# Fitting a nanobody to a FeoC domain protein

This site poses a mixed chemical problem: its largely helical surface sets greasy methionine, leucine and isoleucine side chains among charged and polar ones, which give up favorable interactions with water when covered. The target is a transcriptional regulator HTH-type FeoC domain-containing protein from Pseudomonadota, and the binder is a nanobody. All structures and binding outcomes here come from a prediction model, not from experiments.

Target sequence: MIMSDLTSHLRSQGRAALRDLSYRFDTDPEALRGMLELLERKGRVRKLPGGTPCSGCSSCDPVAIELYEWVD

Starting nanobody: EVQLVESGGGLVQPGGSLRLSCAASGFTLSSYWNSWVRQAPGKGLEWIGTIDSDGDVYYNPSLKSLVTISRDNSKNTLYLQMNSLRAEDTATYYCAAERIPDGRGDHNAVMYWGQGTTVTVSS

The two are predicted to dock like this:
Amino acid sequence: MIMSDLTSHLRSQGRAALRDLSYRFDTDPEALRGMLELLERKGRVRKLPGGTPCSGCSSCDPVAIELYEWVD
Amino acid sequence: EVQLVESGGGLVQPGGSLRLSCAASGFTLSSYWNSWVRQAPGKGLEWIGTIDSDGDVYYNPSLKSLVTISRDNSKNTLYLQMNSLRAEDTATYYCAAERIPDGRGDHNAVMYWGQGTTVTVSS
């Protein structure tokens, strides 16, 4: 997967968990984290605070969940 | 005419080093983010790294110690230096020029792709 795949998905979804991105793109979470850090430094994405609710998850460990949100 | 052309691929022995080039014509490479990606046989695209328009470089953390990305703006050429190559590094290597949305409603897209250059690491 490439940077434009990631940004297109986040822009359309608004927000996504790192685990869901890893599954969707069949990509190592470390590689995705590197790409997301680039986007965050450029102001296109922000990492949400720990404890932010994940979609459809009632038993998520908030500390273990990395959520990212597209910045318009 | 607009194109990106990768070169420098070929057969290399394990432990070897190789420098790939990606020459751009018809547009200014440094006006875009430039990425290297690779595709091993039977696998998806793996992001190697990106150099932004300011010249700052970002790497896939699992590859960071093995690769170096640079750009020579006077030659309008992107480079990928690879060291300590192994059989797992056998792949087709692509360069891309990407436009990243700046919040003005533009869609993100890869603007230009290279055709790829094949690197085979044979033991």

Numbering runs sequentially along each chain, not by an antibody scheme. CDR1, CDR2 and CDR3 are the nanobody's variable loops. Each mutant is built from and compared with the baseline, the best design so far.

## Glutamate 98 to phenylalanine

Q: The binder's Glu98, in CDR3, hydrogen-bonds to the backbone of target Ser4. What happens with phenylalanine there?

A: The replacement is predicted to weaken binding greatly, and the baseline stays. No reliable pose emerges; a bulky ring unable to hydrogen-bond may fit poorly here.

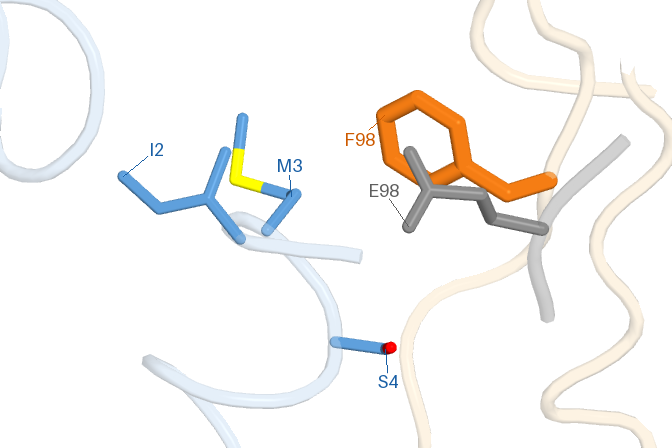
Glutamate 98 to phenylalanine, with the old side chain gray, the new one orange, and target Ile2, Met3 and Ser4 blue. Each close-up shows one of several predicted models, with close polar atoms joined by dashes; the description keeps to bonds found in a majority of the models.

## Proline 101 to alanine

Q: In CDR3, Pro101 rests against target Trp70 and makes a backbone hydrogen bond to target Arg44. How does alanine compare?

A: Predicted binding is about the same, so proline stays. The Trp70 contact goes, but the backbone bond survives and contacts appear elsewhere, suggesting that the ring is dispensable.

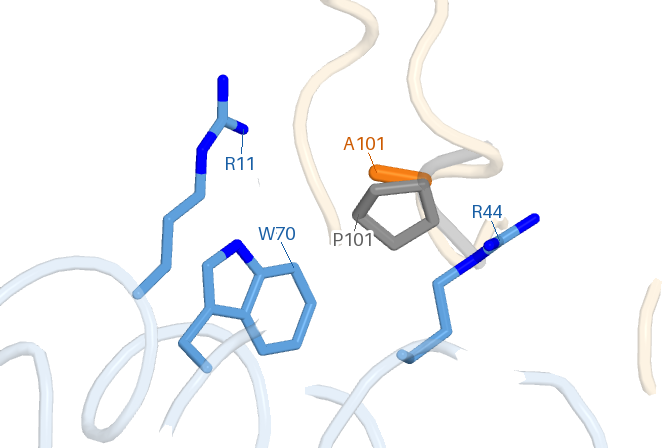
Proline 101 to alanine, beside target Arg11, Arg44 and Trp70.

## Aspartate 102 to lysine

Q: Asp102 of CDR3 only grazes target Arg44. What does reversing its charge do?

A: It is predicted to strengthen binding, and this mutant becomes the baseline. Lys102 holds no lasting contact with the target, so the contacts do not explain the gain.

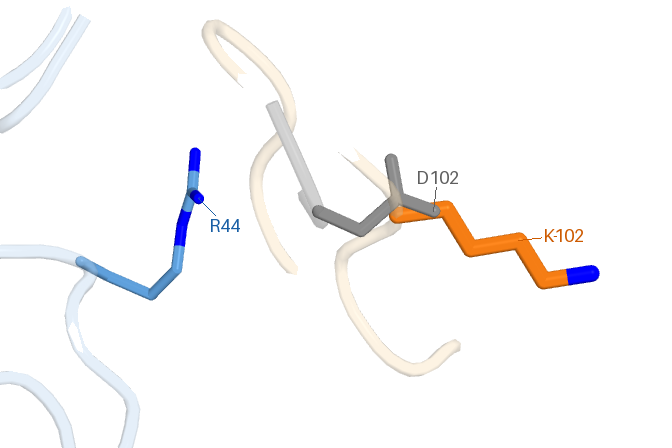
Aspartate 102 to lysine, near target Arg44.

## Tyrosine 58 to phenylalanine

Q: Tyr58 of CDR2 lies against target Leu38 and Arg41. What follows when phenylalanine removes its hydroxyl?

A: The modelled binding hardly moves, and the baseline stands. Phe58 keeps both contacts and also touches target Glu37, so the hydroxyl seems to contribute little.

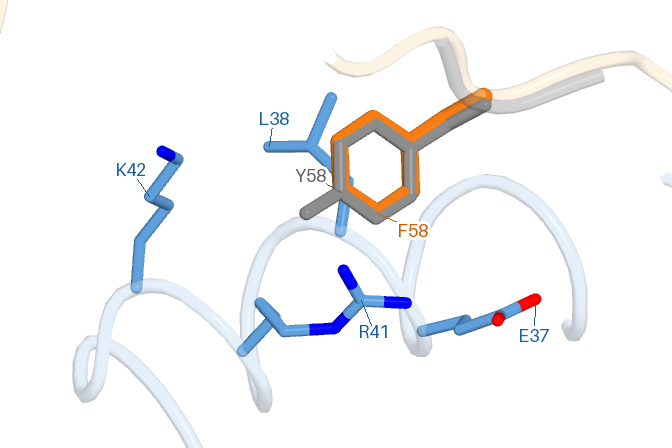
Tyrosine 58 to phenylalanine, with target Glu37, Leu38, Arg41 and Lys42.

## Asparagine 108 to proline

Q: Asn108 in CDR3 hydrogen-bonds to target Thr7. How does proline fare in its place?

A: Binding is expected to remain much the same, and asparagine is retained. Pro108 has no steady partner, but binder Ile100 gains a backbone hydrogen bond to target Arg44, which binder Lys102 now touches too. These may offset the loss.

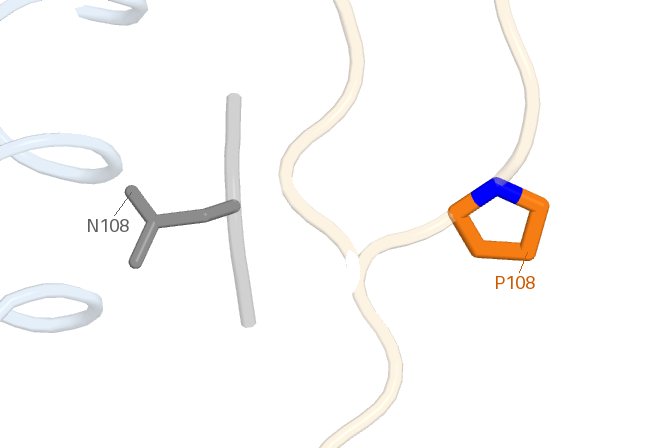
Asparagine 108 to proline, with the old binder laid onto the new pose and no target residue close enough to draw.

## Tryptophan 33 to tyrosine and alanine 109 to serine

Q: Trp33 of CDR1 covers target Leu38, Leu39 and Lys42, while Ala109 of CDR3 just brushes target Ser4. What do these replacements do together?

A: The pair is predicted to weaken binding and is dropped. Tyr33 misses Leu39, and Ser109 makes no stable contact. Reduced coverage of the leucines may be responsible, although binder Ile100 gains contacts that include Leu39, and this mutant alone cannot separate the replacements.

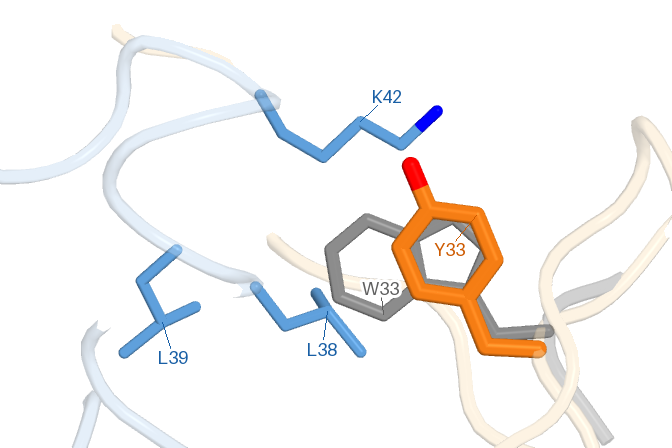
Tryptophan 33 to tyrosine, facing target Leu38, Leu39 and Lys42.

## Aspartate 52 to glutamate and arginine 104 to alanine

Q: Asp52 in CDR2 forms a salt bridge with target Lys42, and Arg104 in CDR3 touches target Asp72. What comes of lengthening the first and trimming the second?

A: Much weaker binding is predicted, so neither is kept. Glu52 preserves the bridge and reaches target Leu38, Ala104 scarcely meets Asp72, and binder His107 loses target Arg11. Crowding by the longer acid or loosening of CDR3 could each contribute.

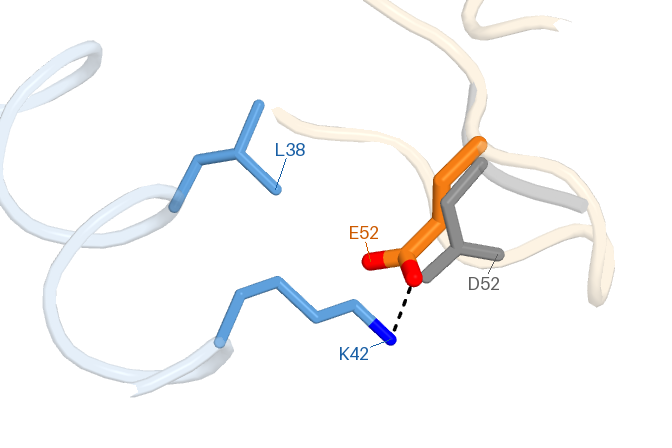
Aspartate 52 to glutamate, beside target Leu38 and Lys42.

## Tryptophan 33 to tyrosine

Q: The binder's Trp33 spans target Leu38, Leu39 and Lys42. What does tyrosine do on its own?

A: It is predicted to weaken binding, and tryptophan stays. As in the paired mutant, Tyr33 loses Leu39 and binder Pro61 loses target Gly34. This replacement is thus enough to cause a decline, probably because the smaller ring covers less of the hydrophobic patch.

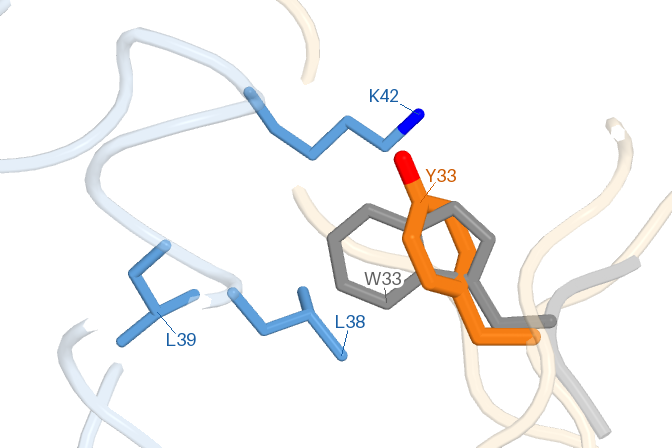
Tryptophan 33 to tyrosine, with target Leu38, Leu39 and Lys42.

## Tyrosine 58 to lysine

Q: The ring of binder Tyr58 meets target Leu38 and Arg41. How does a flexible, positive lysine compare?

A: Predicted binding weakens, leaving the baseline in place. The pose shifts, and Lys58 touches target Gly34 and Leu38 and forms a salt bridge with target Glu37. It also sits near the positive Arg41, whose repulsion may outweigh that bridge.

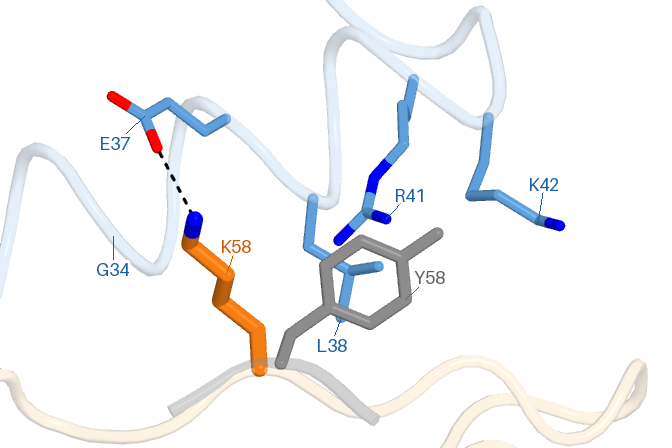
Tyrosine 58 to lysine, among target Gly34, Glu37, Leu38, Arg41 and Lys42.

## Glycine 103 to proline and asparagine 108 to phenylalanine

Q: Within CDR3, Gly103 makes a backbone hydrogen bond to target Arg44, and Asn108 bonds to target Thr7. What is the effect of replacing both?

A: Together they are predicted to weaken binding and are set aside. Pro103 lies against target Arg44 and Asp72, Phe108 finds no steady partner, and binder His107 leaves target Arg11. Losing both hydrogen bonds may matter, but neither replacement can be singled out.

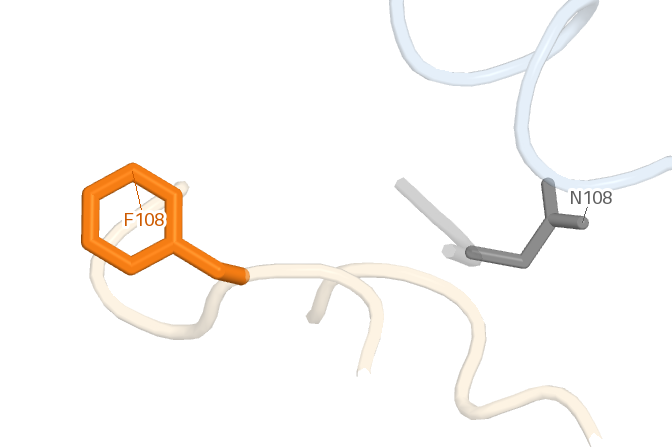
Asparagine 108 to phenylalanine, with the old binder laid onto the new pose and no target residue near enough to show.

## Glutamate 98 to phenylalanine, with Lys102 present

Q: In the current baseline, binder Glu98 only skims target Met3 and Ser4. What does phenylalanine do in this setting?

A: Again it is predicted to weaken binding sharply and is discarded. No dependable pose forms. Since glutamate has so little contact to lose here, the ring itself may be the difficulty.

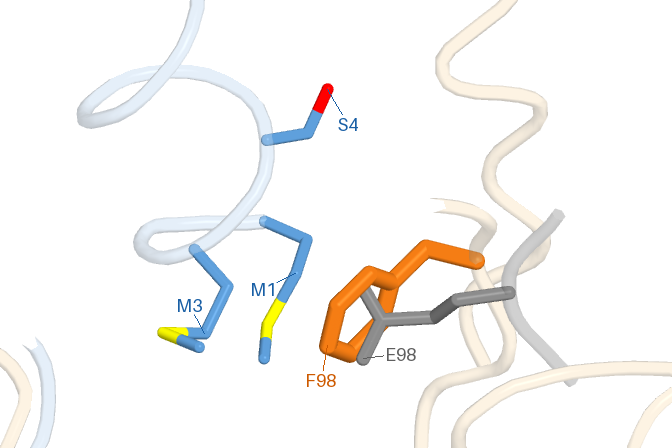
Glutamate 98 to phenylalanine, near target Met1, Met3 and Ser4.

## Tyrosine 58 to serine

Q: Binder Tyr58 still leans on target Leu38 and Arg41. What happens with a small, polar serine?

A: Serine is predicted to strengthen binding and joins Lys102 in the baseline. It keeps the Leu38 contact and hydrogen-bonds to the backbone of target Gly34. Nearby, binder Asp56 gains a salt bridge to target Lys42, and binder Val57 a backbone hydrogen bond to Arg41, while some framework contacts lapse.

The lysine mutant also gains the Asp56 bridge, so that alone is insufficient. A small, neutral residue probably lets CDR2 settle against the helix without repelling Arg41.

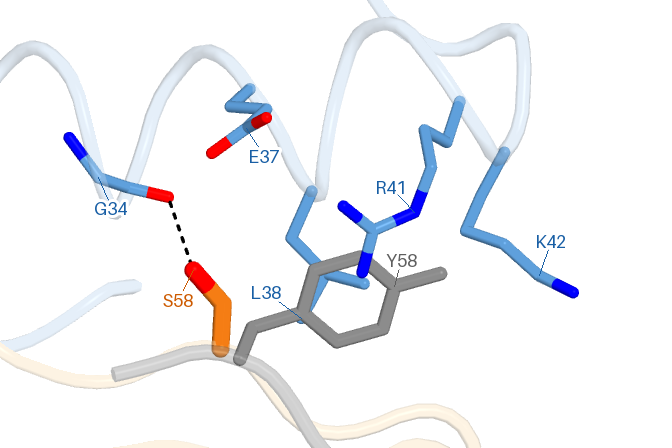
Tyrosine 58 to serine, among target Gly34, Glu37, Leu38, Arg41 and Lys42.

## Valine 57 to proline

Q: Val57 of CDR2 bonds through its backbone to target Arg41. What does proline change?

A: Predicted binding is essentially unaltered, and valine remains. Pro57 keeps the bond, which suggests that the backbone matters more than the side chain. A new salt bridge from binder Asp56 to Arg41 brings no evident benefit.

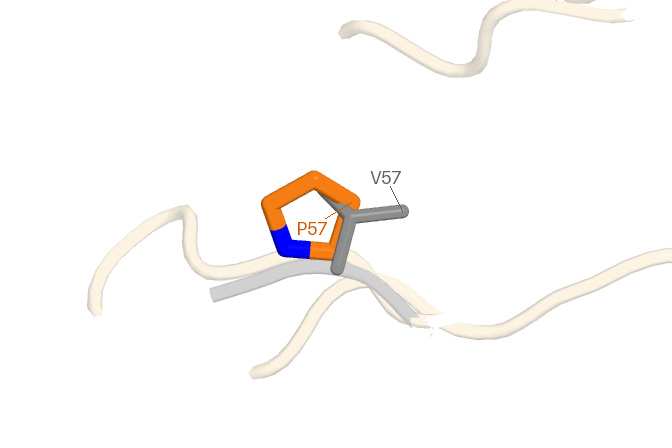
Valine 57 to proline, with no target residue close enough to draw.

## Serine 58 to asparagine

Q: Binder Ser58 bonds to the backbone of target Gly34 and touches target Leu38. How does asparagine fare?

A: The two are predicted to bind about equally, so serine stays. Asn58 preserves the Gly34 bond and trades the Leu38 contact for a hydrogen bond to target Glu37, apparently an even exchange.

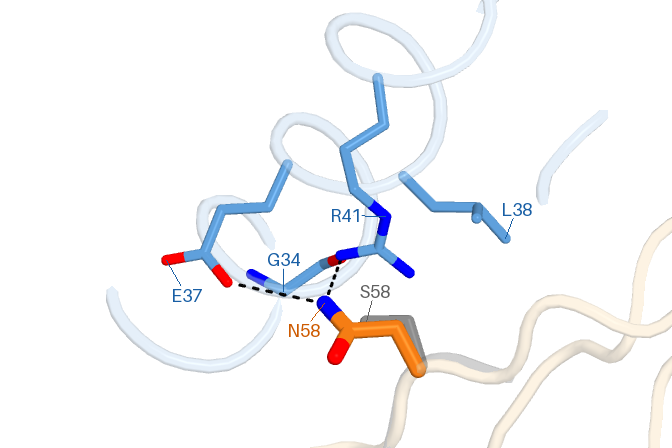
Serine 58 to asparagine, with target Gly34, Glu37, Leu38 and Arg41.

## Glutamate 98 to tyrosine

Q: Binder Glu98 now lies against target Ile2 and Met3 and hydrogen-bonds to both the backbone and side chain of target Ser4. What does tyrosine do?

A: The replacement is predicted to weaken binding and is not adopted. Tyr98 keeps only the Met3 contact. Its hydroxyl does not reproduce the Ser4 bonds, a loss that new packing elsewhere seems unable to repay.

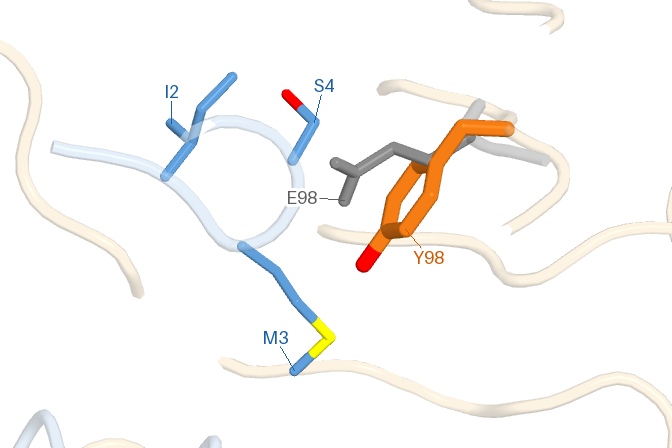
Glutamate 98 to tyrosine, beside target Ile2, Met3 and Ser4.

## Glutamate 98 to arginine

Q: With binder Glu98 engaging target Ile2, Met3 and Ser4, what follows from substituting arginine?

A: Computed binding is far weaker, and glutamate stays. The mutant cannot be placed with confidence. Arginine is longer, oppositely charged and a hydrogen-bond donor, so it plausibly mismatches a spot suited to a compact acceptor.

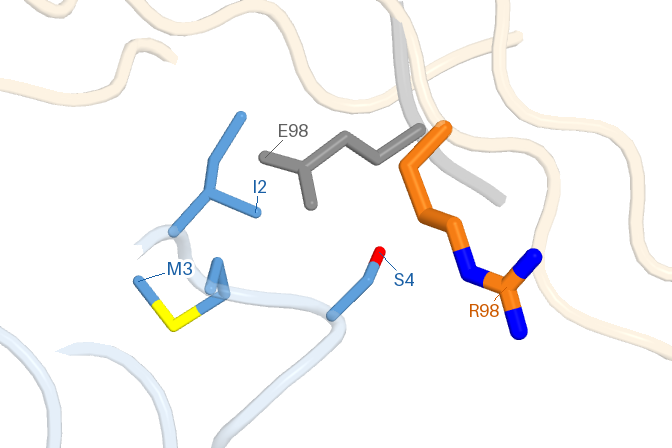
Glutamate 98 to arginine, with the mutant laid onto the earlier design's pose beside target Ile2, Met3 and Ser4.

## Serine 35 to phenylalanine and isoleucine 100 to valine

Q: Ser35 of CDR1 touches target Ile2, and Ile100 of CDR3 contacts target Met3, Thr7 and Arg44. What results from enlarging one and shortening the other?

A: The combination is predicted to weaken binding severely and is dropped. There is no trustworthy pose to inspect. Phenylalanine might crowd Ile2, or valine might leave a gap, but their effects cannot be separated.

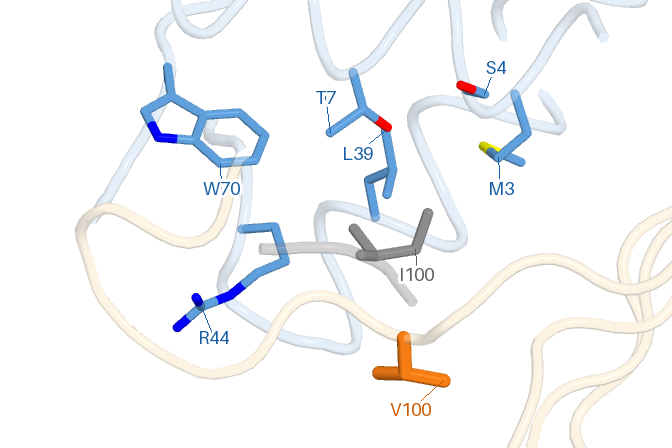
Isoleucine 100 to valine, with target Met3, Ser4, Thr7, Leu39, Arg44 and Trp70.

## Proline 101 to alanine and methionine 111 to valine

Q: In CDR3, Pro101 touches target Arg11 and bonds through its backbone to target Arg44, while Met111 meets target Ile2 and Ser4. How does this pair of replacements fare?

A: The pair is predicted to strengthen binding, and both enter the baseline. Ala101 keeps proline's contacts and adds target Trp70, whereas Val111 has no steady partner. Binder Asn108 gains packing against target Thr7 and Ser8, and binder Ala109 a backbone hydrogen bond to Ser4, although binder Arg104 loses target Asp72.

The loop may be seating itself better. Alanine alone makes little difference on an earlier baseline, and valine is never tried alone, so the credit belongs to the pair.

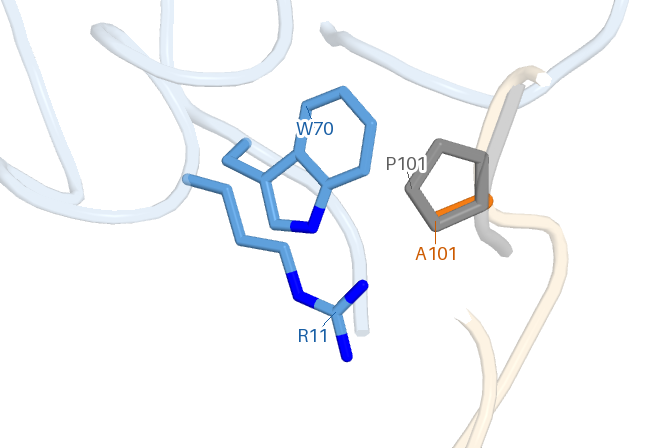
Proline 101 to alanine, beside target Arg11 and Trp70.

## The resulting design

The best design overall carries tyrosine 58 to serine, proline 101 to alanine, aspartate 102 to lysine and methionine 111 to valine. It is predicted to bind far more strongly than the starting nanobody, with a confidently modelled interface.

Final sequence: EVQLVESGGGLVQPGGSLRLSCAASGFTLSSYWNSWVRQAPGKGLEWIGTIDSDGDVSYNPSLKSLVTISRDNSKNTLYLQMNSLRAEDTATYYCAAERIAKGRGDHNAVVYWGQGTTVTVSS

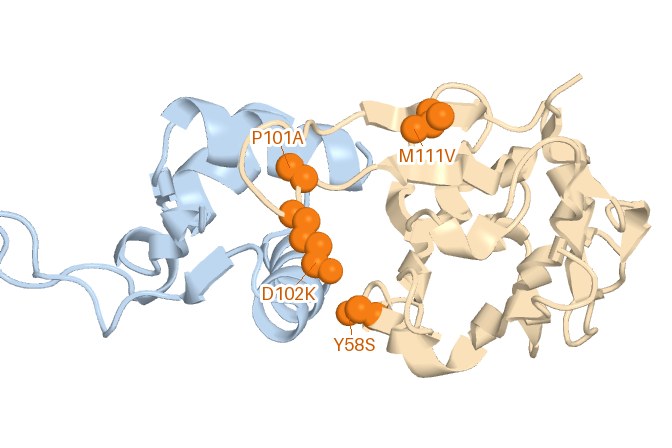
The whole final complex, with the target pale blue, the binder pale orange and side chains that differ from the start as orange spheres.

## What this target wants from a binder

The predictions favor hydrophobic coverage edged with well-placed polar groups. Binder Trp33 spreads over target Met3, Leu38 and Leu39, and its broad ring is preferred to tyrosine. In the binder's framework, Val37 and Trp113 meet target Ile2, and Trp47 covers target Gly34 and Met35, though these positions are untested.

At binder position 98, the predictions favor glutamate, which hydrogen-bonds to target Ser4. At 58, they favor a small, neutral hydrogen-bond donor, serine or asparagine, facing the backbone of target Gly34. Binder Asp52, Asp54 and Asp56 surround target Lys42 with negative charge, while the CDR3 backbone bonds to target Ser4, Arg11 and Arg44. In that loop, Lys102 and the pairing of Ala101 with Val111 are favored, for less certain reasons.

The models argue against aromatic residues or arginine at binder position 98 and lysine at 58. They also disfavor three binder combinations whose members are never tested separately: Glu52 with Ala104, Pro103 with Phe108, and Phe35 with Val100.